# Reviewing a minibinder for an echinoderm DNA repair methyltransferase

The surface this binder covers on its target, an echinoderm methylated-DNA--protein-cysteine methyltransferase, includes an arginine-bearing helix, the loop leading into it and a neighboring patch around a phenylalanine. The binder is a 90-residue helical protein that lays its first two helices across this face. All structures and binding outcomes here are computational estimates, and none has been measured.

Target sequence: MMKSTNNAVRCSLQLLQLSTPIGPVKVTGCDQGIHEIKLTPTDKAPCGKLRSVTIDGEERKQDLSGPLKECLGWLESFFKDASSIASLPLPPLHMTGIKSGSFMDKVLHSMDDIVPVGKTITYKNLAIEMENPRAARAVGLAMARNPLPIVIPCHRVTSSDGTLNKYISGVCVKRWLLEHEGAI

Starting binder: DEEEEELERLKQEFAEVLRIFPEIYQEIKNANNKEDKEELFEEAKVYAELILDMFSNARNSGDDEIKKMLKDFAKSVIKILAKIRDLFDQ

Here is the predicted structure of the unmutated complex.
Amino acid sequence: MMKSTNNAVRCSLQLLQLSTPIGPVKVTGCDQGIHEIKLTPTDKAPCGKLRSVTIDGEERKQDLSGPLKECLGWLESFFKDASSIASLPLPPLHMTGIKSGSFMDKVLHSMDDIVPVGKTITYKNLAIEMENPRAARAVGLAMARNPLPIVIPCHRVTSSDGTLNKYISGVCVKRWLLEHEGAI
Amino acid sequence: DEEEEELERLKQEFAEVLRIFPEIYQEIKNANNKEDKEELFEEAKVYAELILDMFSNARNSGDDEIKKMLKDFAKSVIKILAKIRDLFDQ
Repeated sequence: MMKSTNNAVRCSLQLLQLSTPIGPVKVTGCDQGIHEIKLTPTDKAPCGKLRSVTIDGEERKQDLSGPLKECLGWLESFFKDASSIASLPLPPLHMTGIKSGSFMDKVLHSMDDIVPVGKTITYKNLAIEMENPRAARAVGLAMARNPLPIVIPCHRVTSSDGTLNKYISGVCVKRWLLEHEGAI
Repeated sequence: DEEEEELERLKQEFAEVLRIFPEIYQEIKNANNKEDKEELFEEAKVYAELILDMFSNARNSGDDEIKKMLKDFAKSVIKILAKIRDLFDQ
């Protein structure tokens, strides 16, 4: 049986499986950049007292592409001490499912500058920052479809009353990330 | 079986997204001034752009059932956008 996947660019994908304080994390990428970070949804509060990231699969660090090595290092730094990423560049990103120049592309590439580690922003205020002040619903959809959670910090976007909204991996993981960053 | 779960997830995503357009339509219809209408119409265009990105991703993964679902969904989006444009052009 032939699996037909028609991406805009054919990429040679590598999978990196990680154990992290928020549970299993899968990172998929090519030699141009990271395509996807997949979190494991859970309703349980993460109990990772160890702030380490370990490779679960049979991948070895020396066999990873450059972007996957950078993403691994970035994640290791983030989980060890969230504030350390303020001085780190993002790993290279290759979001092939997102059209260059689109609203989605612009929002996702702007997040790190708009809402740095340790801060939060409301959906409304993010829409204002994107120069489309009525587009809070579109911002919400963009956050829900973020292919690169953690690295692109959709967890930092909150409702105006401060309650934690839905998150790709669940509200408990969102709360953990915000607490880890000192944002709440 | 994994493909059927993906198709069902896509159907759920599309249905949820389609629920927002009637809200935008009513807000444009009820807007009191031209500036508010124009901002709401811009939101509708941005939201539609995000939906087209969802189409592109689904088509790239798709077999014939996904392509049929995309045709049906595209008809719905076009119809709603036409209604929204008609409100603005009055």

Each candidate is made from, and compared with, the current lead, which at first is the starting binder. All mutations are in the binder.

## 1. Leu40Asp

Leu40, on the binder's second helix, rests against the target's Arg134. With aspartate here, the modelled interaction gets weaker, and the mutation is dropped. The new residue cannot be placed with confidence. An acid beside an arginine looks attractive, but leucine may be more useful as a nonpolar support for the arginine's long stem.

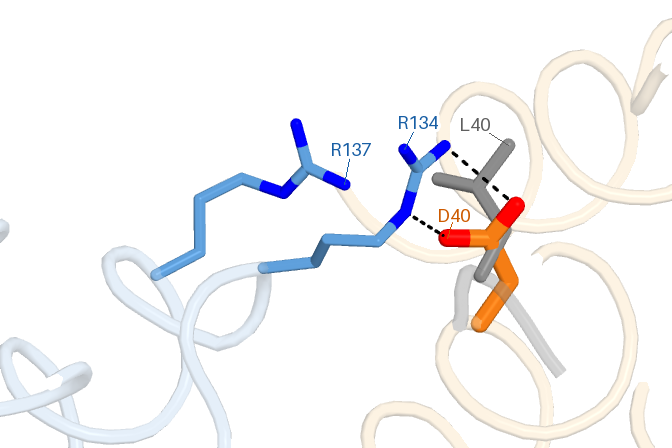
Leu40Asp near target Arg134 and Arg137, with the old side chain in gray, the new one in orange and target residues in blue. In every panel, a dashed line is a polar contact in that particular model; the text follows the consensus of the predictions, so the two can differ.

## 2. Glu23Asp

Glu23, on the first helix, forms a salt bridge with target Arg137. Shortening it to aspartate makes the modelled interaction stronger, and this candidate becomes the current lead.

Asp23 only grazes Arg137, while binder Glu43 gains a hydrogen bond to that arginine's backbone. Binder Glu49 loses its contacts with target Ser102 and Phe103. These shifts do not clearly explain the gain, though the original salt bridge appears dispensable.

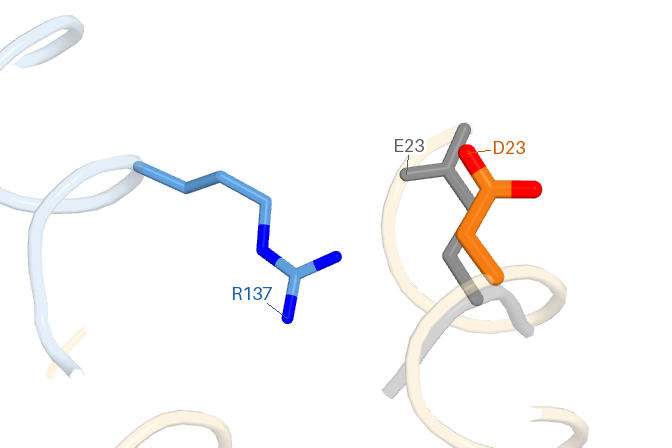
Glu23Asp beside target Arg137.

## 3. Leu50Val

Leu50, on the second helix, sits against a hydrophobic patch made of target Phe103, Met104, Ala138 and Leu141. Valine gives a stronger modelled interaction and is carried forward.

Val50 touches only Phe103 and Ala138, and binder Glu43 loses its new backbone hydrogen bond. A smaller nonpolar side chain may let the helix settle more comfortably, but the contacts alone do not show why it helps.

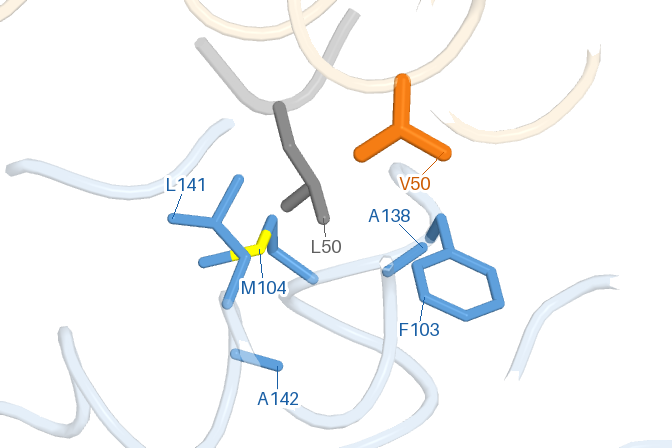
Leu50Val among target Phe103, Met104, Ala138, Leu141 and Ala142.

## 4. Ile24Asn

Ile24, on the first helix, lies against target Arg137. When it becomes asparagine, the modelled interaction gets much weaker, so isoleucine stays. The prediction offers no reliable placement for Asn24. A small polar amide probably cannot replace isoleucine's nonpolar packing, and it may also destabilize the helix.

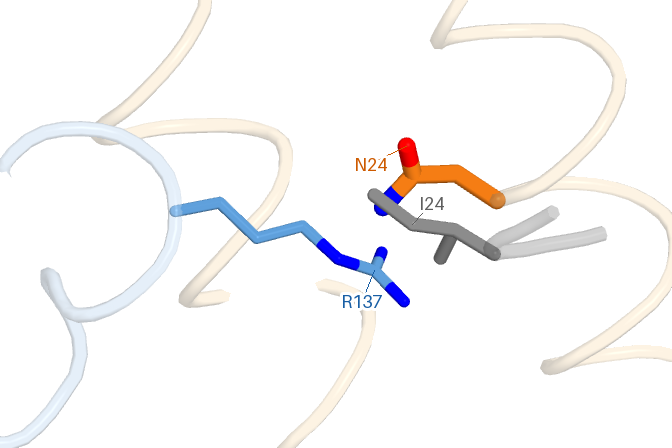
Ile24Asn beside target Arg137.

## 5. Glu13Ala and Glu43Asp

Glu13, on the first helix, touches target Arg145 and forms a salt bridge with it. Glu43, on the second, contacts target Arg134 and pairs with Arg137. Together the mutations leave the modelled interaction far weaker, and neither is kept.

Ala13 hardly reaches Arg145. Asp43 retains its salt bridge and touches both nearby arginines, but binder Ile20 loses contact with Arg137. The missing charge at position 13 is a plausible cause, although its effect cannot be separated from that of the shorter acid at 43.

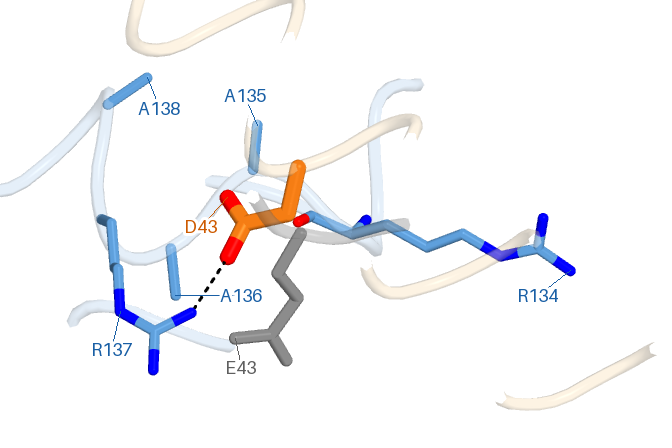
Glu43Asp beside the target segment from Arg134 to Ala138.

## 6. Ala74Tyr

Ala74, on the binder's third helix, has no consistent contact with the target. Tyrosine weakens the modelled interaction, and the current lead stands.

Tyr74 makes no lasting target contact either, while binder Val46 picks up one with target Ala138. The interface does not account for the loss; the bulky ring may disturb how the binder's own helices fit together.

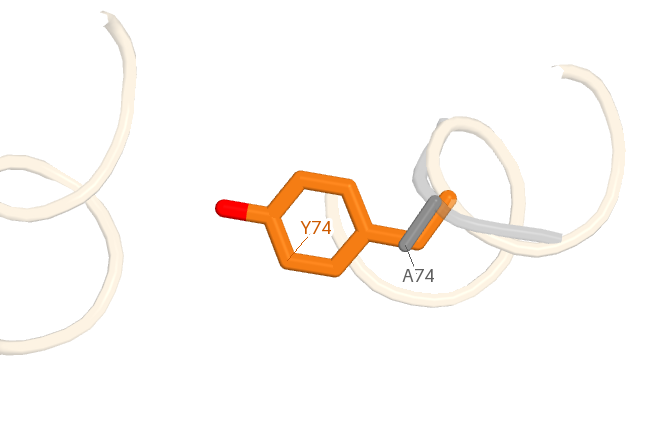
Ala74Tyr, with the old binder superimposed on the new pose and no target residue near enough to draw.

## 7. Tyr47Met

Tyr47, on the second helix, spans target Arg137 and Leu141. The modelled interaction is weaker with methionine, so tyrosine is retained.

Met47 touches Ala138 and Leu141 but not Arg137. The binder shifts on the target, and its Val46 also meets Ala138. A broad, rigid ring probably suits the arginine and leucine together better than a flexible chain does.

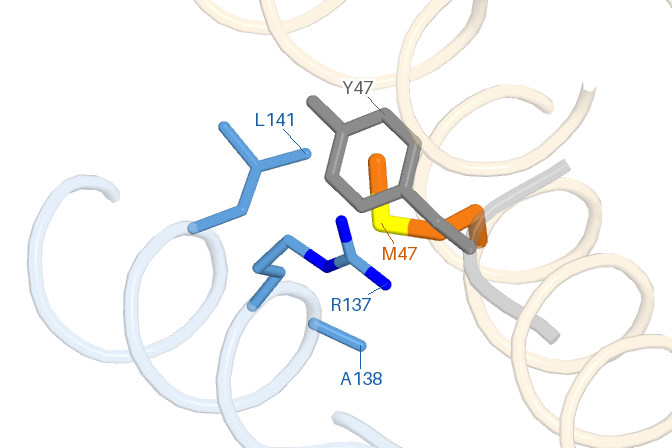
Tyr47Met beside target Arg137, Ala138 and Leu141.

## 8. Glu13Arg

This mutation reverses the charge of Glu13, the salt-bridge partner of target Arg145. The modelled interaction becomes much weaker, and the candidate is set aside.

Arg13 puts a positive charge close to Arg145, likely turning attraction into repulsion. New contacts from binder Glu43 to target Ala135 and binder Val46 to target Ala138 do not compensate. Like the candidate containing Ala13, this suggests that Arg145 needs an acid nearby.

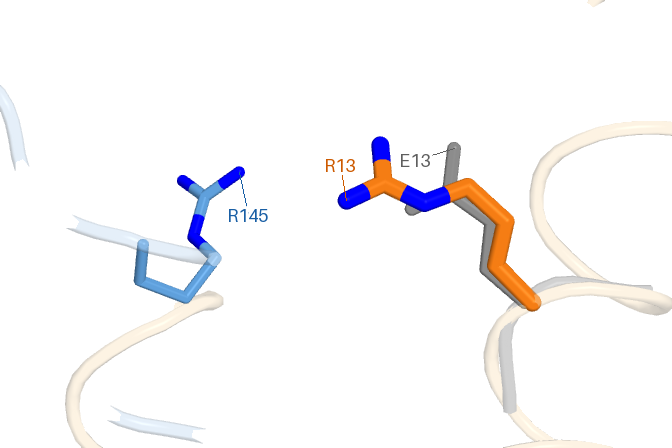
Glu13Arg near target Arg145, with the old binder superimposed on the new pose.

## 9. Val46Leu and Met54His

Both positions lie on the second helix, where Val46 touches target Ala135 and Met54 leans on target Arg145. The pair strengthens the modelled interaction, and both mutations enter the current lead.

Leu46 reaches target Phe103 and Asn132, while His54 stays against Arg145. Binder Glu43 adds a contact with Ala135 and recovers its hydrogen bond to the Arg137 backbone, and binder Glu49 touches target Ser102 again. Leucine's longer reach may help, but neither mutation can be credited alone.

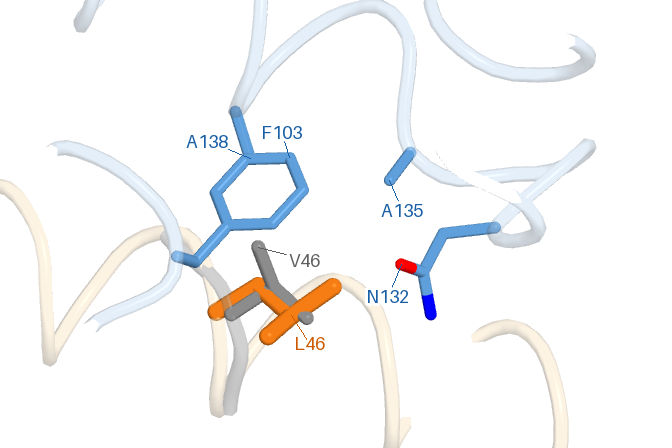
Val46Leu near target Phe103, Asn132, Ala135 and Ala138, with the old binder superimposed on the new pose.

## 10. Glu42Ala and Leu46Asp

On the second helix, Glu42 has no regular target partner, whereas Leu46 lies against target Phe103 and Asn132. With both replaced, the modelled interaction weakens sharply, and the pair is discarded.

Ala42 brushes target Arg134, and binder Ile51 gains a contact with target Leu141. Asp46 loses Phe103 and scarcely meets Asn132. Swapping hydrophobic packing for a short, charged group is the likelier cause, though a contribution from Ala42 cannot be excluded.

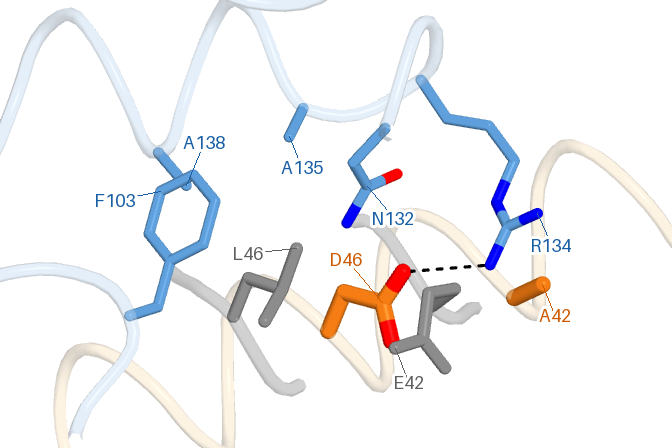
Leu46Asp and Glu42Ala near target Phe103, Asn132, Arg134, Ala135 and Ala138.

## 11. Val17Asp

Val17, on the first helix, makes a hydrophobic contact with target Leu141. Aspartate yields a stronger modelled interaction, making this candidate the current lead.

Asp17 still touches Leu141 and adds a salt bridge to target Arg145. Binder Glu16 now pairs with that arginine too, while Glu13 gives up its bridge, and binder Ile51 meets Leu141. The gain probably comes from surrounding Arg145 with better-placed negative charge at little cost in packing.

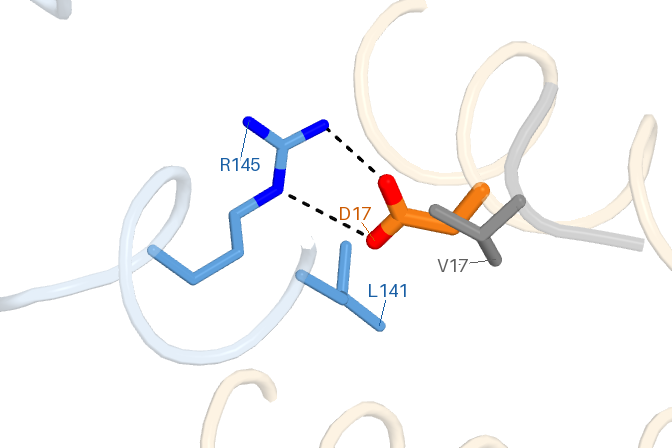
Val17Asp beside target Leu141 and Arg145.

## 12. Asp17Phe

Asp17, which touches target Leu141 and pairs with Arg145, becomes phenylalanine. A far weaker modelled interaction results, so aspartate remains.

Phe17 contacts both residues but cannot form a salt bridge. Binder Glu13 resumes pairing with Arg145 as Glu16 lets go, and binder Asp53 loses a hydrogen bond to the backbone of target Lys99. Since valine also trails aspartate, this position seems to favor a compact acid over a hydrophobic group.

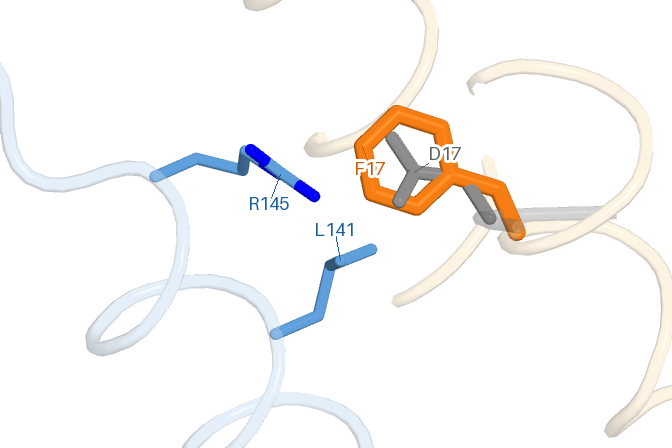
Asp17Phe beside target Leu141 and Arg145.

## 13. Glu43Ala and Ile51Arg

On the second helix, Glu43 touches target Ala135 and Arg137, engaging the latter through both a salt bridge and a backbone hydrogen bond. Ile51 rests on target Leu141. The double mutation greatly weakens the modelled interaction and is not adopted.

Neither new residue can be positioned reliably. Alanine removes a well-connected acid, and arginine brings positive charge toward an already basic face. Either or both could be responsible.

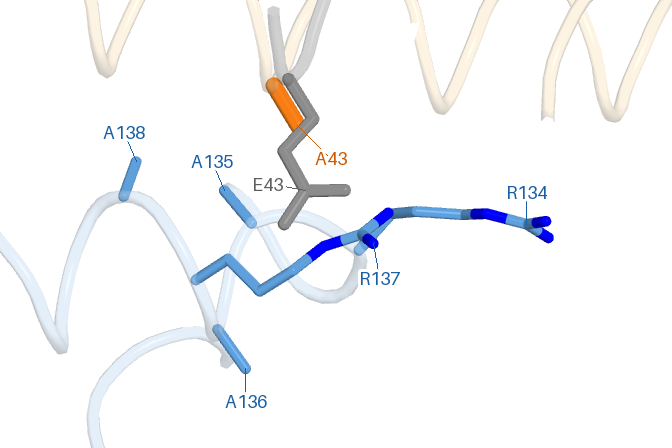
Glu43Ala beside target Arg134 through Ala138, with the variant superimposed on the earlier design's pose.

## 14. Glu39Asn

Glu39, on the second helix, lies along target Arg134 and forms a salt bridge with it. Asparagine leaves the modelled interaction about the same, and the current lead keeps glutamate.

Asn39 preserves the contact without the charge pairing. This bridge may add little because binder Asp36 also offers Arg134 an acidic partner.

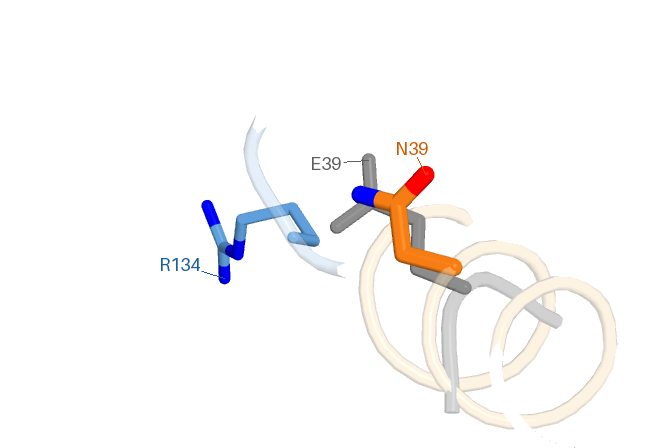
Glu39Asn beside target Arg134.

## 15. Ser56Gly

Ser56, on the second helix, only just reaches Gly97 in a target loop. With glycine, the modelled interaction is essentially unchanged, and serine stays. Gly56 makes the same marginal contact, suggesting that the serine side chain contributes little.

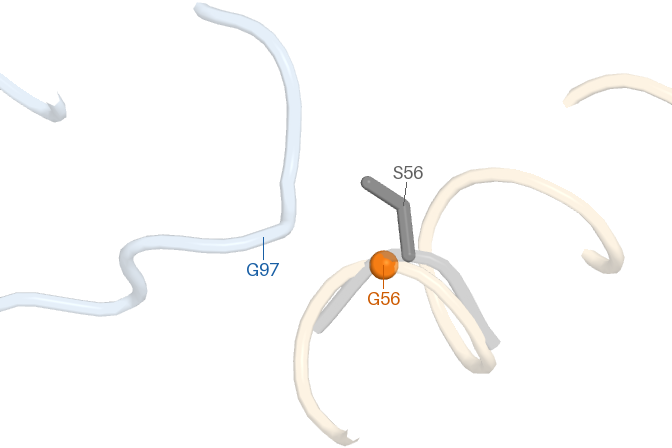
Ser56Gly near target Gly97.

## The resulting design

The best design is candidate 11, which carries Val17Asp, Glu23Asp, Val46Leu, Leu50Val and Met54His. Its modelled interaction is much stronger than the starting binder's, and its interface is predicted with confidence.

Final binder: DEEEEELERLKQEFAEDLRIFPDIYQEIKNANNKEDKEELFEEAKLYAEVILDHFSNARNSGDDEIKKMLKDFAKSVIKILAKIRDLFDQ

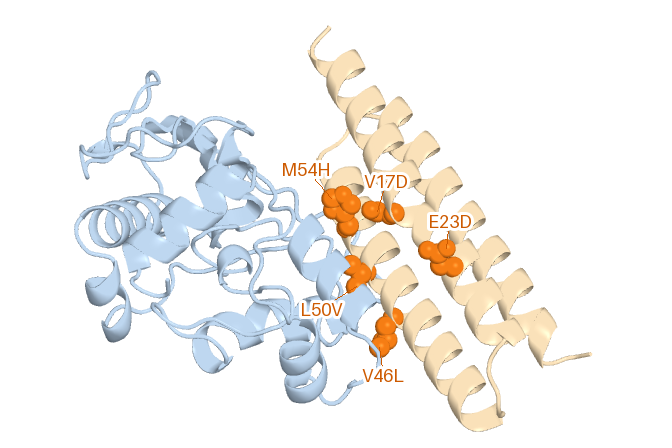
The final complex, with the target in pale blue, the binder in pale orange and side chains that differ from the start as orange spheres.

## What the predictions favor

The predictions favor acids around the target's arginines, supported by nonpolar packing. Binder Asp17 and Glu16 pair with Arg145, Glu27 and Glu43 with Arg137, and Asp36 and Glu39 with Arg134. Not every bridge matters equally: those from positions 23 and 39 appear expendable. Binder Ile24 and Tyr47 against Arg137, and Leu40 near Arg134, each outperform the replacement tried, so a nearby arginine does not always call for a polar partner.

The target's Phe103, Met104 and Leu141 are met by hydrophobic side chains at binder positions 46, 47, 50 and 51. Fit seems to count for more than size, with valine preferred to leucine at 50. Binder Glu49, Asp53 and Asn57 add hydrogen bonds along the target backbone between Gly97 and Phe103, though these positions are untested.

The models argue against positive charge at binder position 13, hydrophobic bulk at 17 and a large ring at 74. Evidence from double mutations also cautions, less firmly, against shortening or removing the acid at 43 and putting charge at 46 or 51.